A histidine sits on a loop of the target, in a stretch where greasy and charged side chains mingle, and its ring offers a partner both a flat face and hydrogen bonds. The target is the 23S rRNA pseudouridine1911/1915/1917 synthase from Marinilabilia, possibly just one domain of it, and the binder is a helical minibinder of 78 residues.

Target sequence: MQSEKHIVTSDTRSIRLSDYGPGIFPGLSTKSAFKKAIKKGEIMVDKQPGTTGHIVKPGEVITWNTPDDKPVKIYHIDLEVVYEDETLGVVNKPAGVVVSGNQFRTLENALPLHLEPSSHTDALVSPKAIHRLDAPTSGLIIIAKTAAARVKLSRLMEQKEIHKTYQALVIGETQESWSSETPVDEKPATTLFRKIRTVPSLRSETLTMVEAKPLTGRTHQIRKHLSEAGTPILGDKMYGKEGLILKGKGLFLCATQVAFPHPFSGEPISIKIDPPHKFEHFMQGEKRRWEKYRM

Starting binder: SVREELRELIRTGYERYVKPLDEELFKRFRDRMEELLSEAYALYVRGKLTKEEWREVRELAKIFRKLKREFRRRLREQ

Here is the predicted structure of the unmutated complex.
């Protein structure tokens, strides 16, 4: 039997053990796994058995008593790290990779070989994403490297101080700018849109690159909002336009920008990437075919 | 040791495992590398490797990823 310890940092504020714990021990990287360990009596807080609802306090010692040492598995993928410091990172998630979960093939399970361990005493051995993207969506994900960073970044997200921008290639022509406010799953949802550019297409008459700024984070929000506007995202198998669902190229949606204050220094962080090459490549190919065969 | 085997596999990786362009040979190399990287990570999280030693493992993993990309590239060009 092995015992691993983690000391809750002085920066930690009101958070439940079940929300704080995932990622502080490598064998318990998910909320589900951590809660299961609590239920099995494997987690101690100081000298008492942990409970899922316990509010962690600075200085508490969280102990995991492991019954046997099984190797932890690493998901081996190429991964671009766009920003990194001692407390956080930002990575460019490939399309088709799930951010987190109990399955093996997740972005979080790939992170240990791509991010530098923090020198801080509350370093997460298993770094944690602070938000999610749909599996087919590519782009920027903010990663906490310390427990305190995770708490602070999660609070910035809750307070809407993390500003996210996406690019999507849609079928059809759009307004220059507009907003969509249709509820998603019966919850308020708002996305701001702006046209970037349009090209002609023989198959769909028009393809438009749009910028999307979600003000809420509902499941499939941008995809649903663009579909209901009559301009679904190219390659969207769930919300695409019947007869025009492009196959074999994936979803043309990418999280291209994040901006937020550094959780400790307050210095502004602003990170921008280009969408995958396929976006521009496809647009130019469609424009070229239209010009060749228009009549 | 785990790190010594990782170093040797990387040192010989291109000539022994990539250059022959043999998919089964490369698969065995990949599987062994991934096994060793997981073992090294387990040692690190148990405090049996220093952060500096783990940093070396990460650098070897970076080279391993380059070898995988090179193998895929050469296979496509075949």

All structures and outcomes here are computed, and none has been confirmed by experiment.

That histidine is the target's H76, and the binder's second helix lays E34 and L37 against it. Farther along that helix, Y41 rests among the target's P26, V72, I74 and P112 and hydrogen-bonds to the backbone of V125. The third helix sets W54 against the target's L113 and P117, and brings arginines to its acidic E116 and D78. Each trial makes replacements in the parent, meaning the best binder so far, and is compared with it.

Q: Does a binder with Y41V, V45N and R46T hold onto the target as well as before?

A: No, it is predicted to hold on far less well, and the starting design remains the parent. In the parent, Y41 fills its nonpolar patch, V45 leans on the target's P26 and V125, and R46 reaches the target's Q2 and D69. The variant finds no reliable placement, so there are no new contacts to read, and we cannot blame any one replacement.

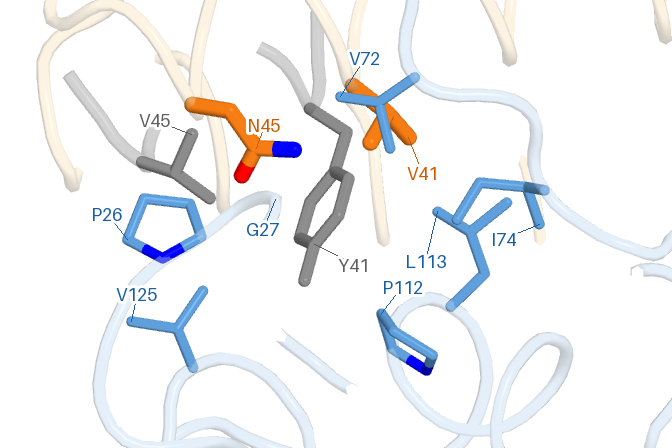
Y41V and V45N near the target's P26, V72, I74, P112 and V125, with old side chains in gray, new ones in orange and target residues in blue. Dashes in these pictures mark polar contacts in a single prediction; the discussion ignores those that don't recur across predictions.

Q: How is binding affected by E34Y?

A: Hardly at all, by prediction, so the parent stands. Glutamate and tyrosine both lie against the target's H76. Aromatic rings can stack with histidine, but offering one here brings no evident benefit.

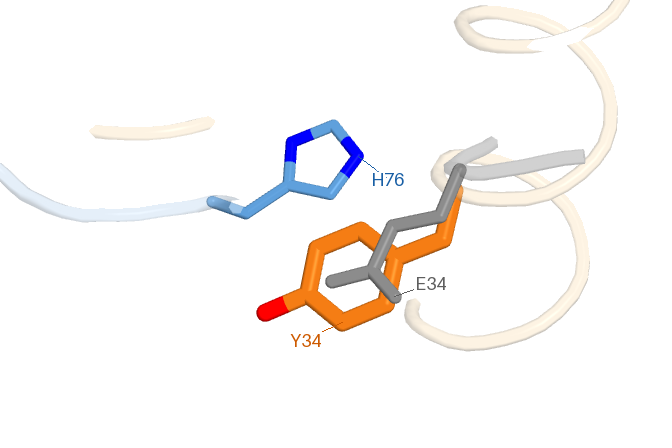
E34Y beside the target's H76.

Q: Would leaving Y41V, on its own, off our panel mean missing a better binder?

A: No, predicted binding declines, and we can drop it. Valine touches the target's V72, I74 and L113, but loses P26, P112 and the hydrogen bond to the V125 backbone. It is probably too short to span this patch, and it has no polar tip.

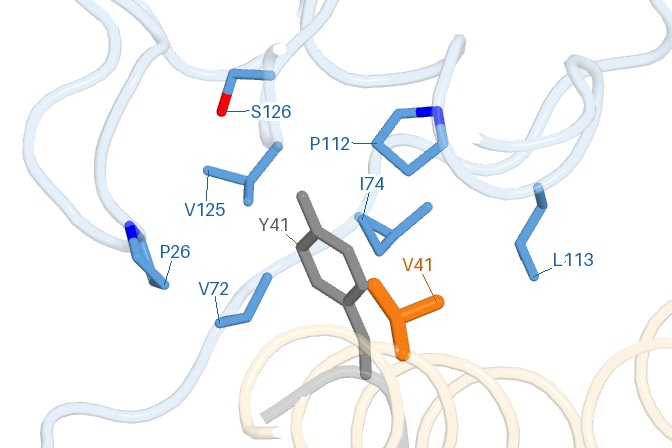
Y41V among the target's P26, V72, I74, P112, L113 and V125.

Q: Is Y41R likely to make the binder stickier toward the target?

A: No, predicted binding is about unchanged, and we keep the tyrosine. Arginine gives up the target's P26, but its long stem still lies on V72, I74 and P112, and it still bonds to the V125 backbone. This suggests that reach and a hydrogen-bond donor matter more than the ring itself.

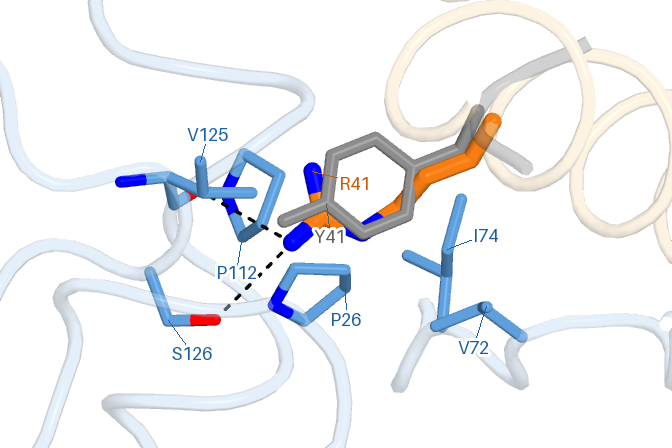
Y41R with the target's P26, V72, I74, P112 and V125.

Q: Are T12V, A42Q and L67I together harmful or helpful to the complex?

A: Neither; they are predicted to be roughly neutral and are not kept. Binder positions 12 and 67 have no lasting contact with the target before or after. A42 only grazes the target's V72, whereas glutamine meets P71 and hydrogen-bonds to the V72 backbone. An added bond, then, does not guarantee a better design.

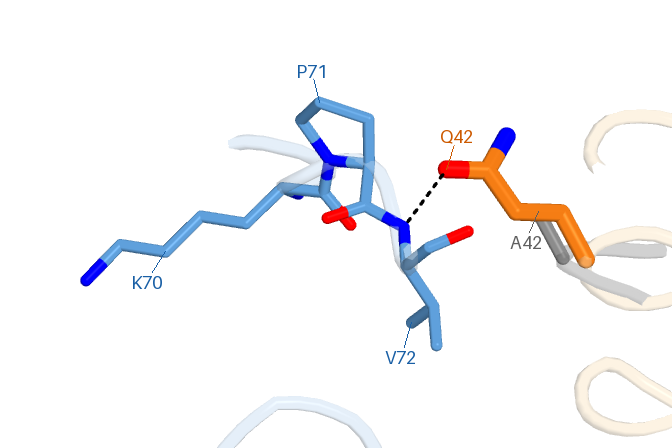
A42Q next to the target's K70, P71 and V72.

Q: Does the F64Y variant hold onto the target as well as before?

A: Yes, and the prediction is even better, making this the new parent. Neither ring at this third-helix position keeps in touch with the target, so the contacts do not explain the gain. The added hydroxyl might influence how the binder's own helices settle, but that is a guess.

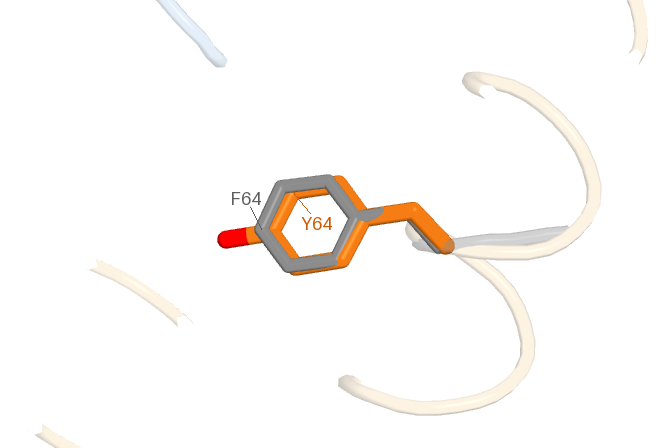
F64Y, with no target residue close enough to be drawn.

Q: How is binding affected by V45A?

A: It isn't much, as modelled, and the parent stays. Alanine keeps valine's contact with the target's P26 and lets go of V125. Elsewhere, the salt bridge from the binder's R72 to the target's D78 disappears. Neither contact seems essential.

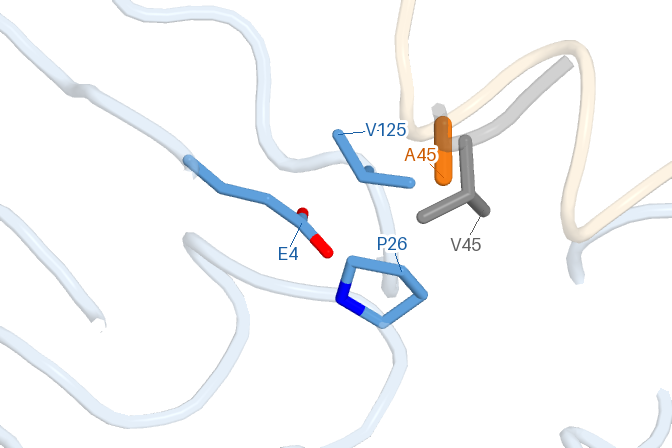
V45A near the target's E4, P26 and V125.

Q: If we passed over E15D, would we miss a better binder?

A: No, it is expected to bind about the same, and it is left behind. This first-helix position has no steady contact with the target in either form, and the replacement shortens the side chain while keeping its charge.

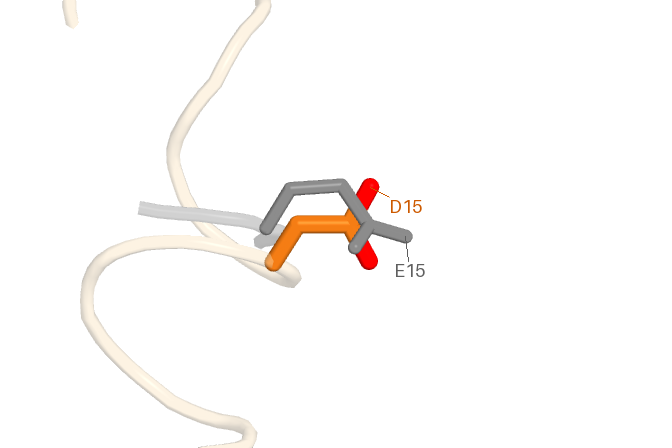
E15D, with no target residue near enough to show.

Q: Are L37V, R55K and A61F together likely to make the binder stickier?

A: No, likely less sticky, so the parent is unchanged. V37 retains leucine's contacts with the target's H76 and L113, and F61 adds H76 to alanine's contact with L113. However, K55 only brushes the target's E116, where arginine forms a salt bridge, and the binder's E59 now sits close to that same negative charge. Poorer charge pairing or crowding by the new ring could be responsible; this trial cannot separate them.

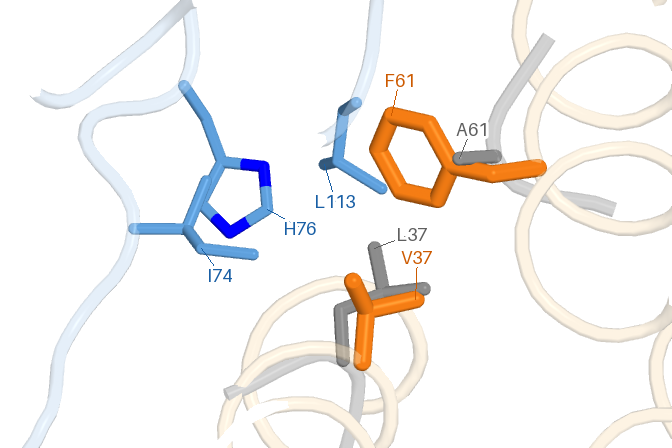
L37V and A61F by the target's I74, H76 and L113.

Q: Is W54Y harmful or helpful to the complex?

A: Harmful, according to the prediction, and tryptophan stays. W54 lies across the target's P112, L113 and P117. Tyrosine keeps P117 and hydrogen-bonds to the P112 backbone, but no longer covers L113. The binder's K51 also loses its bond to the backbone of the target's S118. The new polar contact seems a poor trade for nonpolar packing.

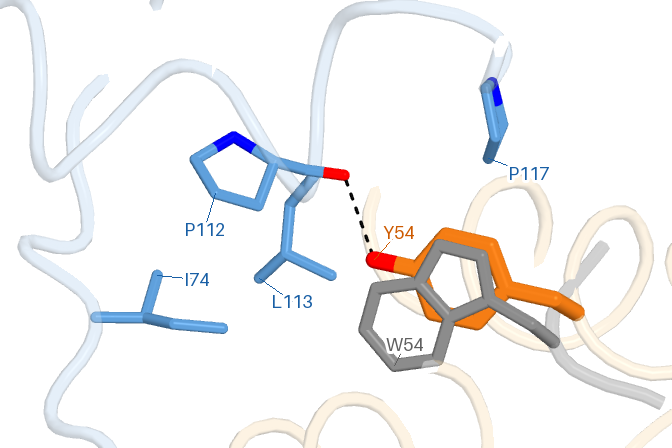
W54Y with the target's I74, P112, L113 and P117.

Q: Does the Y41L variant hold onto the target as well as before?

A: No, its predicted hold is weaker, and it is set aside. Leucine matches the parent's contacts with the target's V72, I74 and P112, but cannot bond to the V125 backbone. Compare the single replacements here: arginine keeps that bond and holds level, while valine and leucine lose it and fall back. The bond is the likeliest distinction.

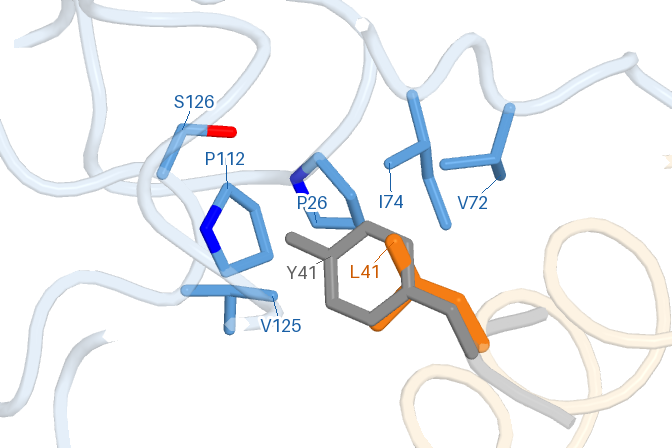
Y41L among the target's P26, V72, I74, P112 and V125.

Q: How is binding affected by A61V?

A: Very negatively, in the prediction, so alanine stays. A61 nestles against the target's L113, yet the larger valine scarcely touches it, and a new hydrogen bond from the binder's R65 to the target's H114 does not compensate. The contacts hardly account for so large a drop. Valine branches close to the backbone and suits helices less well, so it may disturb the local fit.

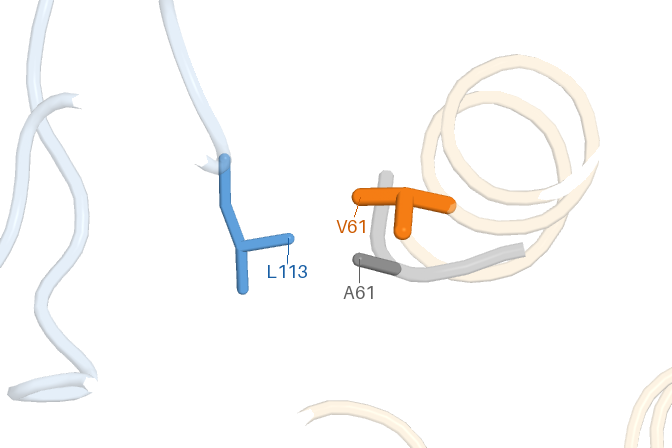
A61V beside the target's L113.

Q: Would dropping the combination of E34L, L37Q and Y44I mean missing a better binder?

A: No, predicted binding declines sharply, and we drop it. In the parent, E34 and L37 meet the target's H76, L37 also meets L113, and Y44 skims P117. The variant has no trustworthy modelled position on the target. A polar glutamine against L113 is a plausible problem, but none of these replacements is tested alone.

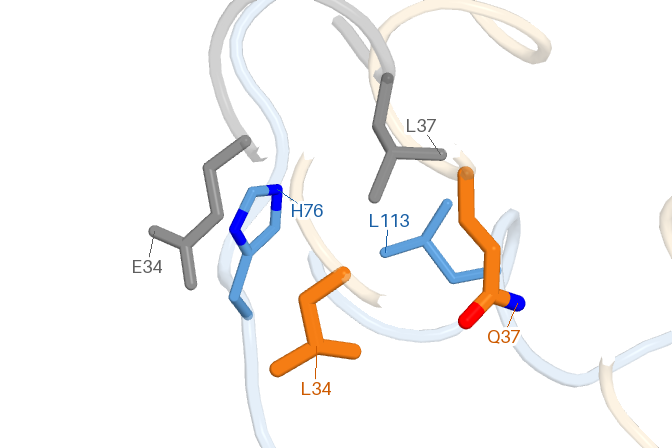
L37Q and E34L near the target's H76 and L113.

Q: Are S38D, A42L and V45A together likely to make the binder stickier?

A: Yes, likely stickier, and all three pass into the new parent. S38 makes only glancing contacts, whereas aspartate lies against the target's K73 and hydrogen-bonds to H76 and the I74 backbone. A carboxylate is well suited to accept bonds from a histidine and a backbone amide. L42, like alanine, only grazes the target's V72, and A45 keeps P26. Elsewhere, the binder's R46 gains a salt bridge to the target's E4, and its K68 bonds to the H76 backbone.

Since V45A alone is neutral in the earlier parent, D38 is an attractive explanation, but the credit belongs to the group.

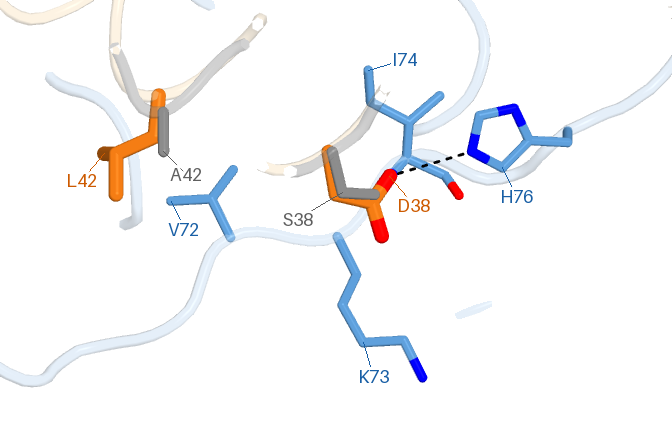
S38D and A42L along the target's V72, K73, I74 and H76.

Q: Are L37A, A45R and R65I together harmful or helpful to the complex?

A: Neither; the prediction is about level, and the parent stands. A37 loses the target's L113 and is left barely reaching H76, while R45 adds V125 to the contact with P26. I65 exchanges arginine's salt bridge to the target's D78 and its contact with H114 for packing along H76, I77 and D78. Gains and losses may be cancelling.

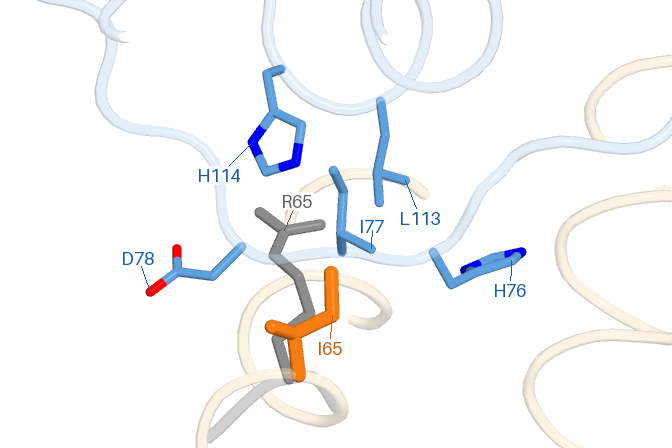
R65I with the target's H76, I77, D78, L113 and H114.

Q: Does the W54F variant hold onto the target as well as before?

A: Yes, it is predicted to hold on even better, and it becomes the parent. Phenylalanine covers the target's L113 and P117 just as tryptophan does in this parent. Around it, the binder's Y41 regains the target's P26 and K51 forms a salt bridge with the target's E86, though A61 leaves L113. Why should phenylalanine help when tyrosine hurts? A compact ring with no hydroxyl may sit more comfortably on this nonpolar surface, although the two are tested in different parents.

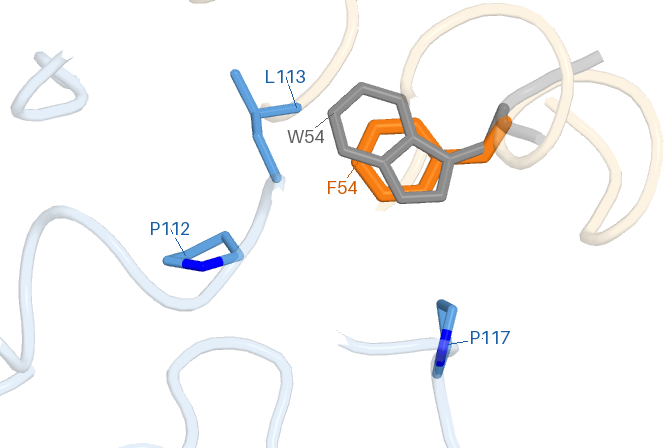
W54F against the target's P112, L113 and P117.

This design is the best overall, carrying S38D, A42L, V45A, W54F and F64Y. It is predicted to bind far better than the start, and its interface is modelled with confidence.

Final binder: SVREELRELIRTGYERYVKPLDEELFKRFRDRMEELLDEAYLLYARGKLTKEEFREVRELAKIYRKLKREFRRRLREQ

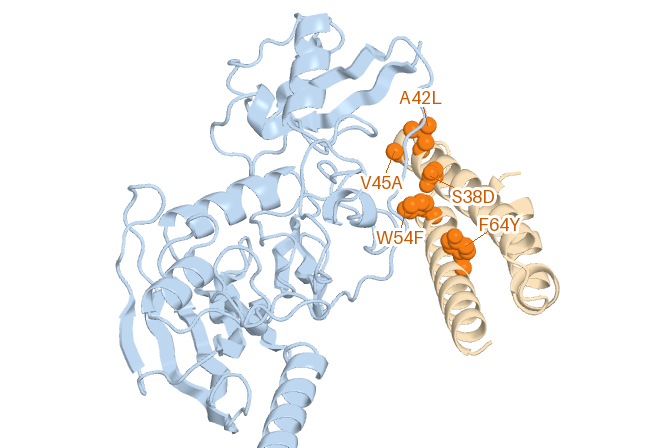
The whole final complex, with the target in pale blue, the binder in pale orange and the side chains that differ from the start as orange spheres.

So what does this target want? At binder position 41, the predictions favor a long side chain, tyrosine or arginine, that crosses the target's V72, I74 and P112 and donates a hydrogen bond to the V125 backbone. At position 54 they favor a nonpolar aromatic ring over the target's L113 and P117, with phenylalanine doing best. Aspartate at 38, bonding to the target's H76 and I74, belongs to a favored combination, and tyrosine at 64 helps for reasons the contacts do not reveal.

Around these, the best model pairs the binder's positive side chains with the target's acids: R46 with E4 and D69, K51 with E86, R55 and R58 with E116, and R69 with D78. Binder positions 34 and 45 tolerate some variation. The predictions argue against valine or leucine at 41, tyrosine at 54, and enlarging the alanine at 61, especially to valine.